# Mutating a minibinder against the mRNA interferase YafQ

Our target was YafQ from an unclassified Candidatus Kentron: MRTIKQTRQFKRDLKRESKGPNRIPLKNNFTRIVKTLANDEPLAHKHRDHALAGDWQDHRDCHVKADLILIYRKPNDDAMLQLVRLGSHSELGL

Our starting point was this 83-residue minibinder: QNEREEKMKERMKKIVDILEAALNGEIKISAADLIKLFEMAENLLKKIKKEAKENGKEDVISVEALLLFTILIIDEDSFIKKQ

In silico complex, binder last:
């Protein structure tokens, strides 16, 4: 199972979302998504996991809920799951 | 060092599993015992955060520790408000 690396902004995003209207989906879906990603297992189709392009090259986007997005990476050169951002499409400029 | 880390991960996993089950209504637990679990979780996370800071690894965390932190920041506050 991969070790987690968090960006500074992800830590802030997580704290913000834990106090917001998305806290219940965060508890129920985020924990399951992180376990799945850290075990290198495929996410259920409903999470719409996909690669990003452009400025987000080498990043992936998955949906904790319809408008709560986890941006993450799995670098090929280490056994890390990097959690980069957590927020709405608007907050993340998607 | 690795044995100590693995034992810590096992403790955190057990607490996560119990908290998830209790907070989702899958098992019954007294309010007093739930408060004790939150306190144990807080103490474990403080210890892990201190060790990570001392080793220059503040941005690195195990899956178990992240899950425990997420449960605490969401559910501890909600639980206190309902009491």
């Amino acid at each position: 199972m991969r070790t987690i690396k968090q960006t500074r902004q992800f830590k802030r995003d997580l704290k913000r979302e834990s106090k917001g209207p998305n806290r219940i989906p965060l508890k129920n879906n985020f924990t399951r998504i992180v376990k799945t990603l850290a075990n290198d297992e495929p996410l259920a189709h409903k999470h719409r996991d996909h690669a990003l392009a452009g400025d987000w090259q080498d990043h992936r986007d998955c949906h904790v809920k319809a408008d709560l997005i986890l941006i993450y990476r799995k670098p090929n050169d280490d056994a890390m799951l990097q959690l980069v951002r957590l927020g709405s499409h608007s907050e993340l400029g998607l | 060092q690795n044995e100590r880390e693995e034992k810590m991960k096992e403790r955190m996993k057990k607490i996560v599993d119990i908290l998830e089950a209790a907070l989702n209504g899958e098992i019954k637990i007294s309010a007093a015992d739930l408060i004790k679990l939150f306190e144990m979780a807080e103490n474990l996370l403080k210890k892990i955060k201190k060790e990570a800071k001392e080793n220059g690894k503040e941005d690195v965390i195990s899956v178990e520790a992240l899950l425990l932190f997420t449960i605490l920041i969401i559910d501890e506050d909600s639980f206190i408000k309902k009491q």

Let's begin with the site. A binder loop lay along a target strand, its Asp59 and Ile61 pairing backbone to backbone with the target's Gln6 and Ile4. The binder's third helix covered the target's hydrophobic Leu14 and Phe30, among positively charged neighbours such as Lys19, Arg23 and Lys27. All structures and outcomes here were computed, and none was confirmed by experiment. Each mutant was built on, and compared with, the best design so far, our baseline.

## Asp59→Gly + Val60→Thr + Asp77→Arg

Once these mutations were introduced, the predicted interaction weakened sharply. Gly59 kept its backbone pairing but left the target's Lys5, and the binder's Glu58 lost its backbone hydrogen bond to target Lys11. Arg77 sat near the target's Lys15 and Lys19, so charge repulsion may have compounded a looser loop.

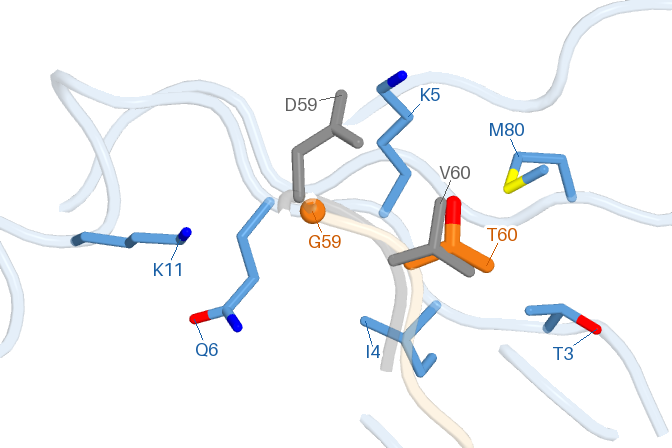
Here are Asp59→Gly and Val60→Thr near target Thr3, Lys5, Gln6 and Lys11, with old side chains gray, new ones orange and target residues blue. Each close-up shows one of several predicted models, with close polar atoms joined by dashes; the text goes by what most predictions agree on, which may be fewer bonds.

## Glu58→Tyr + Val63→Ile + Leu66→Phe

With this trio in place, the binder underperformed the baseline in the prediction. Ile63 kept valine's partners, and Phe66 reached further, adding the target's Gln6, Val34 and Leu83. But Tyr58 lost the bond to target Lys11, and packing on target Ser18 disappeared, perhaps outweighing the ring's gains.

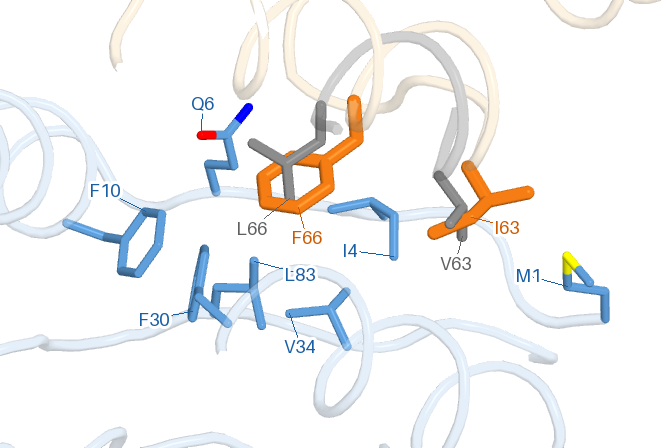
Leu66→Phe and Val63→Ile appear with target Met1, Ile4, Phe30 and Val34.

## Val60→Ile + Ile61→Thr + Val63→Ala

The binder bearing these changes was predicted to fall far below the baseline. It could not be placed reliably, so we had no new contacts to read. Ile61 and Val63 had both rested on the target's Ile4, and shrinking them plausibly removed hydrophobic support.

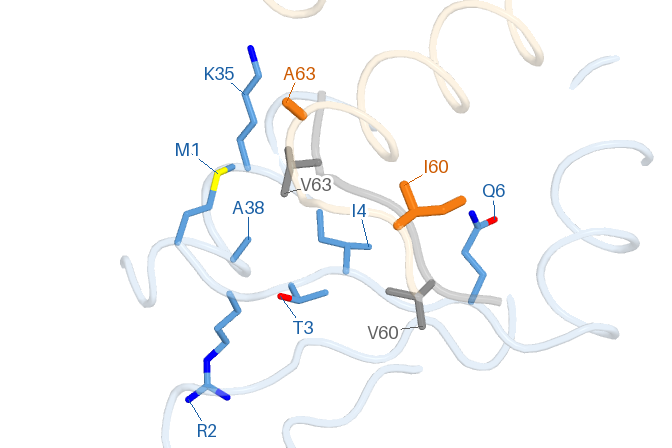
Val63→Ala and Val60→Ile are shown with target Met1, Thr3 and Ile4.

## Val63→Trp + Ile73→Thr + Asp75→Trp

This mutant was modelled to engage the target far less tightly than the baseline. Trp63 gained a hydrogen bond to the backbone of target Thr31, but Thr73 no longer reached target Leu14. Trp75 still touched the target's Lys27, though without the charge for a salt bridge. Either loss could have mattered.

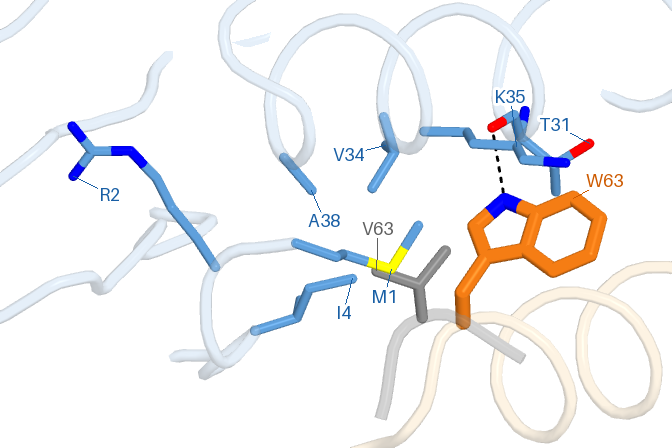
Val63→Trp is drawn among target Met1, Ile4, Thr31 and Lys35.

## Ile61→Leu + Glu64→Tyr + Phe69→Gln

Introduced together, these mutations severely compromised the predicted affinity. Leu61 held its backbone bond but stopped packing against the target's Ile4 and Gln6. Gln69 traded the ring's contact with target Leu14 for a hydrogen bond to target Gln6. Tyr64 settled on target Met1, apparently too little to replace the lost packing.

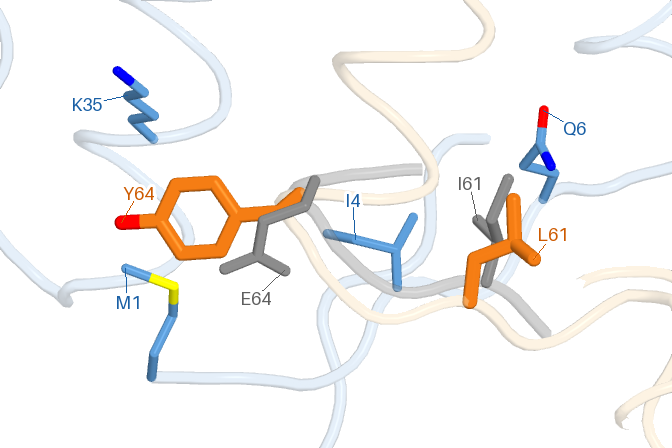
We see Ile61→Leu and Glu64→Tyr beside target Met1, Ile4 and Gln6.

## Glu20→Ala + Thr70→Ile + Ile73→Gln

This variant was a stronger predicted binder and became our baseline. Where Thr70 had touched the target's Thr31, Ile70 lay against its Leu14 and Lys27. Gln73 left target Leu14 but kept its backbone bond to target Lys19, while Ala20 gave up a salt bridge with target Lys35. A hydrophobic side chain on the patch and a polar one at its rim may have suited the surface better, though no mutation was tested alone.

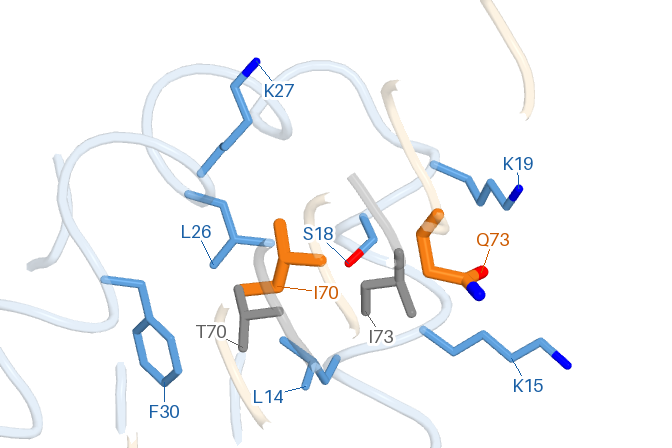
Thr70→Ile and Ile73→Gln appear with target Leu14, Ser18, Lys19 and Lys27.

## Val60→Thr + Leu67→Ala + Leu72→Val

Once these three were added, the computed interaction strengthened, and we carried them forward too. Thr60 only grazed the target strand, Ala67 still met target Thr31, and position 72 stayed out of steady contact. The gains came nearby, where the binder's Ile61, Val63 and Leu66 picked up the target's Ile4, Met1 and Phe30, respectively. Perhaps the mutations let their neighbours settle closer.

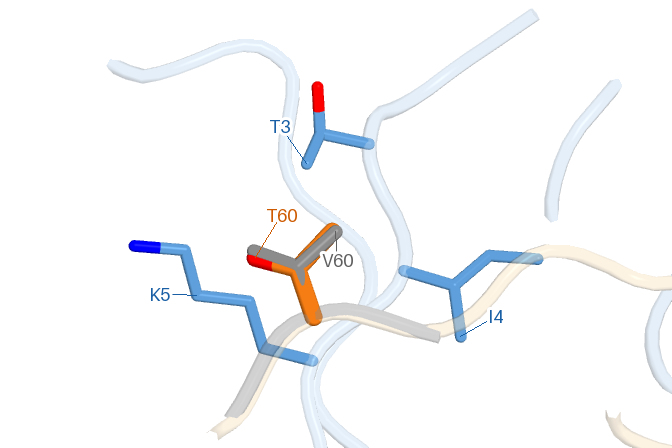
Val60→Thr is shown alongside target Thr3, Ile4 and Lys5.

## Asp59→Gly + Glu64→Pro + Ile74→Val

With these substitutions in place, the modelled binder greatly underperformed the baseline. No trustworthy arrangement emerged, so contacts could not tell us why. Glycine frees a backbone and proline can disturb a helix, so the loop and the third helix may both have been unsettled.

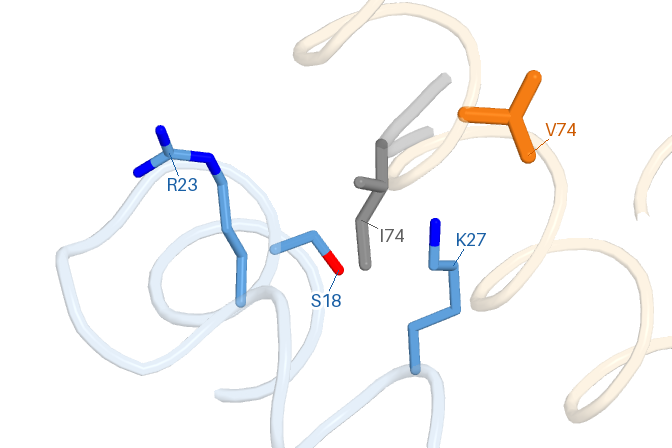
Ile74→Val is laid onto the earlier design's pose, beside target Ser18, Arg23 and Lys27.

## Leu66→Lys + Phe69→Leu + Asp75→Asn

The binder bearing this set did far worse than the baseline in the prediction. It also sat differently: Asn75 met the target's Thr3 and Ile4, whereas aspartate had paired with its Lys27. Lys66 left the target's Phe30 and Val34, and Leu69 found no steady partner. A charge facing that hydrophobic surface, together with the missing ring, probably disfavored the original placement.

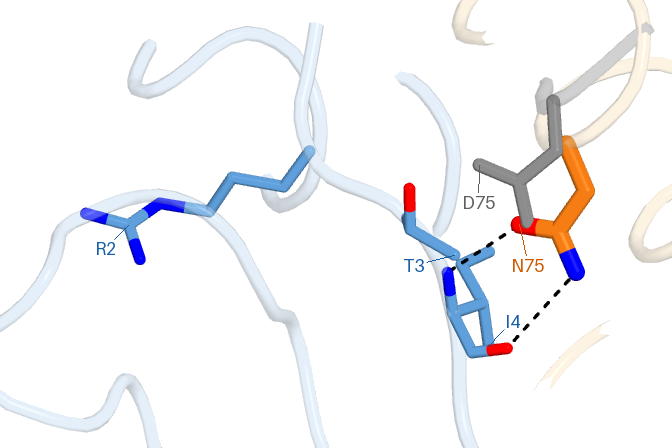
Asp75→Asn appears near target Arg2, Thr3 and Ile4, with the old binder laid onto the new pose.

## Asp17→Glu + Asp59→Gly + Asp77→Tyr

This mutant was expected to hold the target less tightly than the baseline. Neither Glu17 nor Tyr77 made a lasting contact, and Gly59 kept its strand pairing. Despite some new packing along the helix, the binder lost Glu58's bond to target Lys11 and Asp75's salt bridge with target Lys27, which may explain the decline.

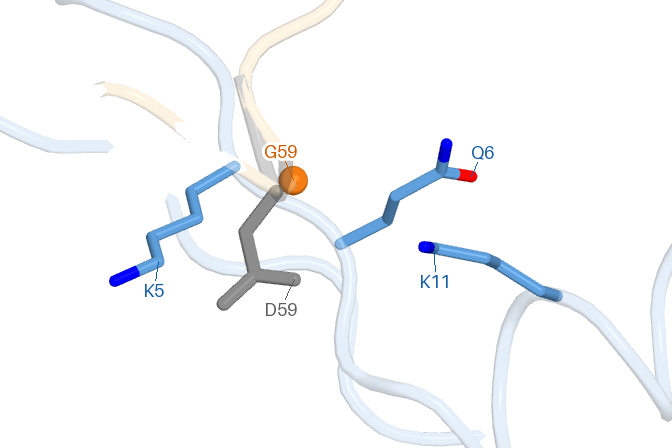
Asp59→Gly is drawn with target Lys5, Gln6 and Lys11.

## Glu42→Arg + Asp59→Gly + Asp77→Tyr

Introduced into the binder, this combination lowered the computed affinity. Arg42 had no steady target partner, and again the binder's Glu58 let go of target Lys11. That recurring loss pointed toward glycine's flexibility, although Tyr77 was also present both times.

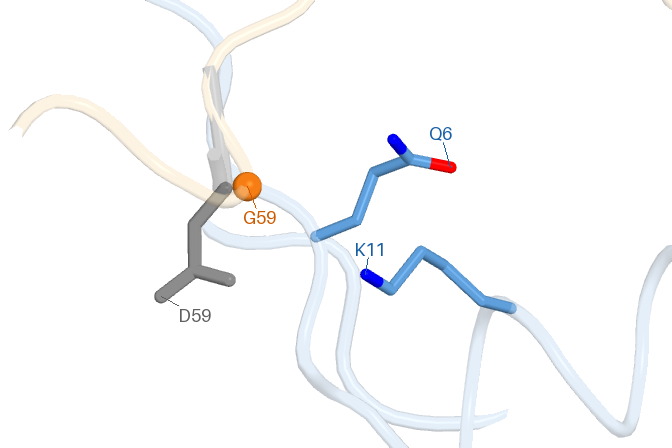
Here is Asp59→Gly beside target Gln6 and Lys11.

## Ala67→Ile + Ile74→Ala + Asp77→Glu

As a variant of the baseline, this was a much weaker predicted binder. Ile67 simply kept alanine's contact with target Thr31, and Glu77 found no stable partner. Ile74 had spanned the target's Ser18, Arg23 and Lys27, but alanine reached only the arginine, making that truncation the likeliest cause.

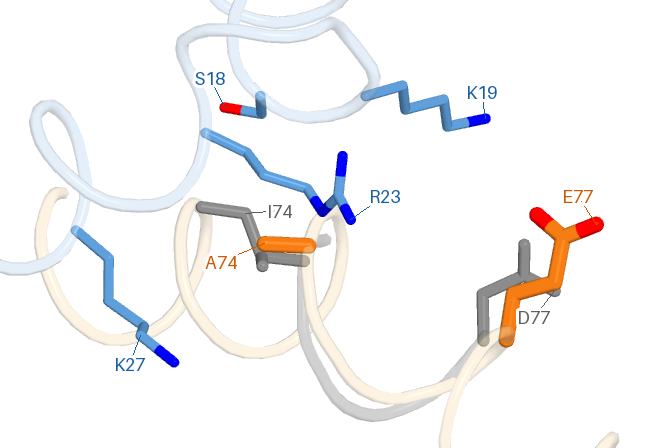
Ile74→Ala and Asp77→Glu appear with target Ser18, Lys19, Arg23 and Lys27.

## Val63→Ile + Ile74→Val + Asp77→Tyr

Once these mutations were made, the predicted interaction persisted about unaltered, and we kept the baseline. Val74 preserved the contacts that alanine had lost, while Ile63 added the target's Ile4 and Val34 without evident benefit. Tyr77, again without a steady contact, seemed tolerable, which strengthened the case against Gly59.

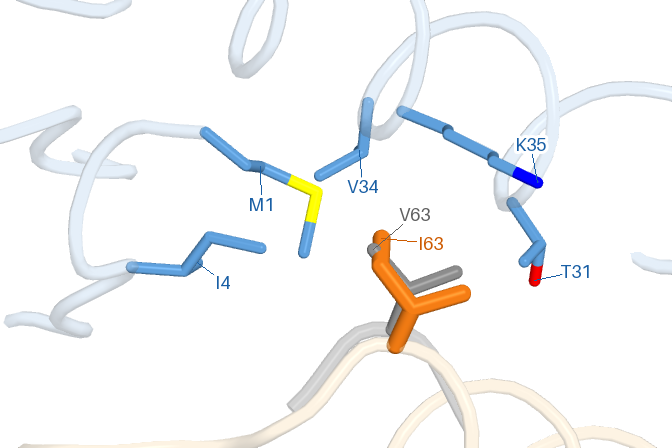
Val63→Ile is shown among target Met1, Ile4, Val34 and Lys35.

## Phe69→Pro + Gln73→Ile + Ile74→Leu

With these changes in place, the binder fell far short of the baseline in the computation. Its position on the target was uncertain. Proline removed the ring that had covered the target's Leu14 and Lys15 and may have kinked the helix, though we could not separate its effect from the others.

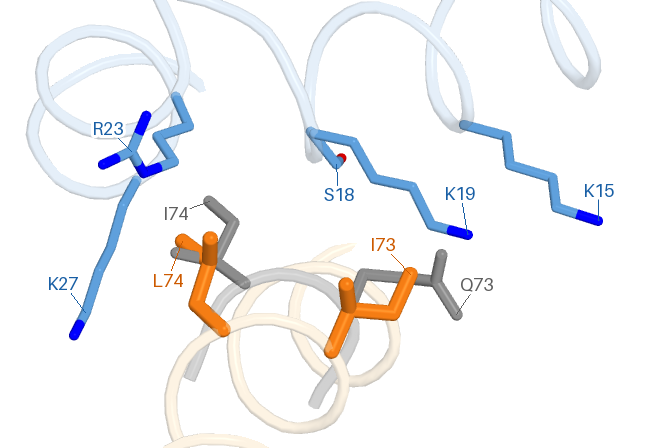
We see Ile74→Leu and Gln73→Ile with target Ser18, Lys19, Arg23 and Lys27.

## Glu58→Leu + Asp59→Asn + Ile70→Leu

The binder bearing this trio was predicted to perform much like the baseline, which we retained. Leu58 lost the hydrogen bond to target Lys11, but Asn59 supplied another, possibly compensating. Leu70 stayed on the target's Phe30 and exchanged its Leu14 and Lys27 for Leu26, so it remained in hydrophobic company.

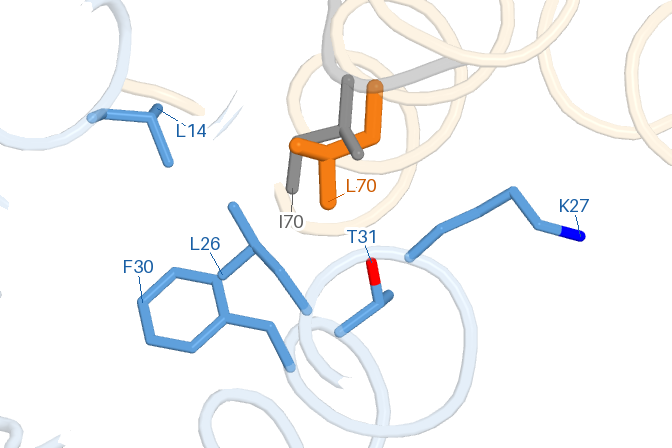
Ile70→Leu is drawn among target Leu14, Leu26, Lys27 and Phe30.

## Glu58→Arg + Asp59→Ile + Phe69→Trp

This mutant was modelled to engage the target less tightly than the baseline. Arg58 lost the bond to target Lys11, and Ile59, though still paired with the strand, had no polar side chain to replace it. Trp69 added target Ser18, but the binder's Ile70 came off target Leu14, perhaps crowded by the larger ring.

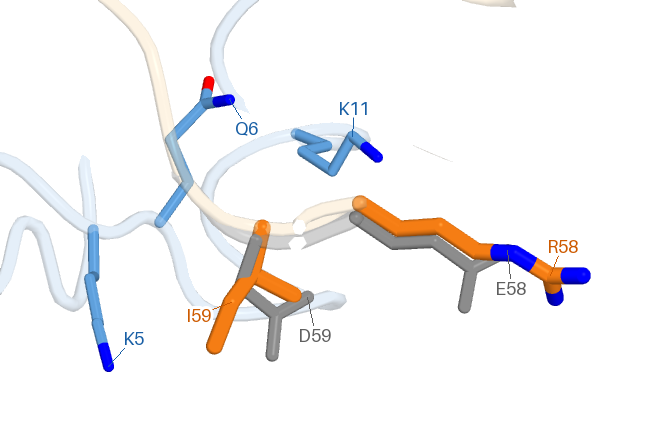
Asp59→Ile and Glu58→Arg appear beside target Lys5, Gln6 and Lys11.

## The final design and what YafQ asks of a binder

The best design carried Glu20→Ala + Val60→Thr + Leu67→Ala + Thr70→Ile + Leu72→Val + Ile73→Gln. It was predicted to be far better than the start, with a confidently modelled interface.

Its sequence was: QNEREEKMKERMKKIVDILAAALNGEIKISAADLIKLFEMAENLLKKIKKEAKENGKEDTISVEALALFIIVQIDEDSFIKKQ

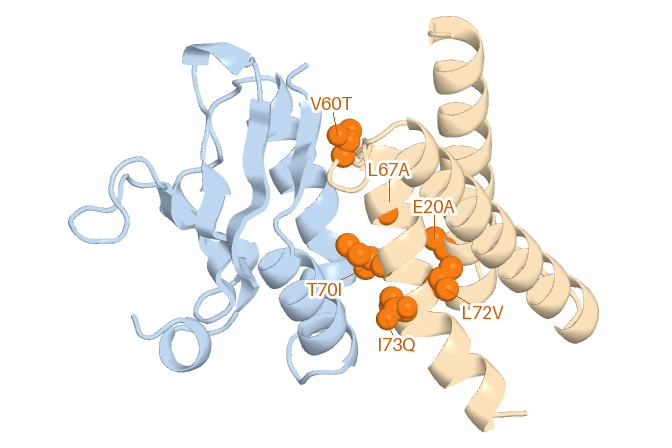
The whole final complex shows the target in pale blue and the binder in pale orange, with side chains changed from the start as orange spheres.

So what should we take home? In the binder's loop, the predictions favored backbone pairing through positions 59 and 61, with isoleucine at 61 covering the target's Ile4 and Gln6. They also favored a hydrogen bond to target Lys11, whether from Glu58's backbone or from Asn59.

Along the binder's third helix, they favored hydrophobic side chains of fitting size: valine or isoleucine at 63, Leu66 on the target's Phe30 and Val34, Phe69 on its Leu14, isoleucine or leucine at 70, and isoleucine or valine at 74. Alanine sufficed at 67. At the rim, the favored designs had a polar Gln73 and an acidic Asp75, the latter paired with target Lys27.

Because mutations always came in groups, the warnings remain inferences. The predictions argued against glycine at binder position 59, proline in the third helix, a charge at 66, losing the ring at 69, alanine at 74, and a positive residue at 77 beside the target's lysines.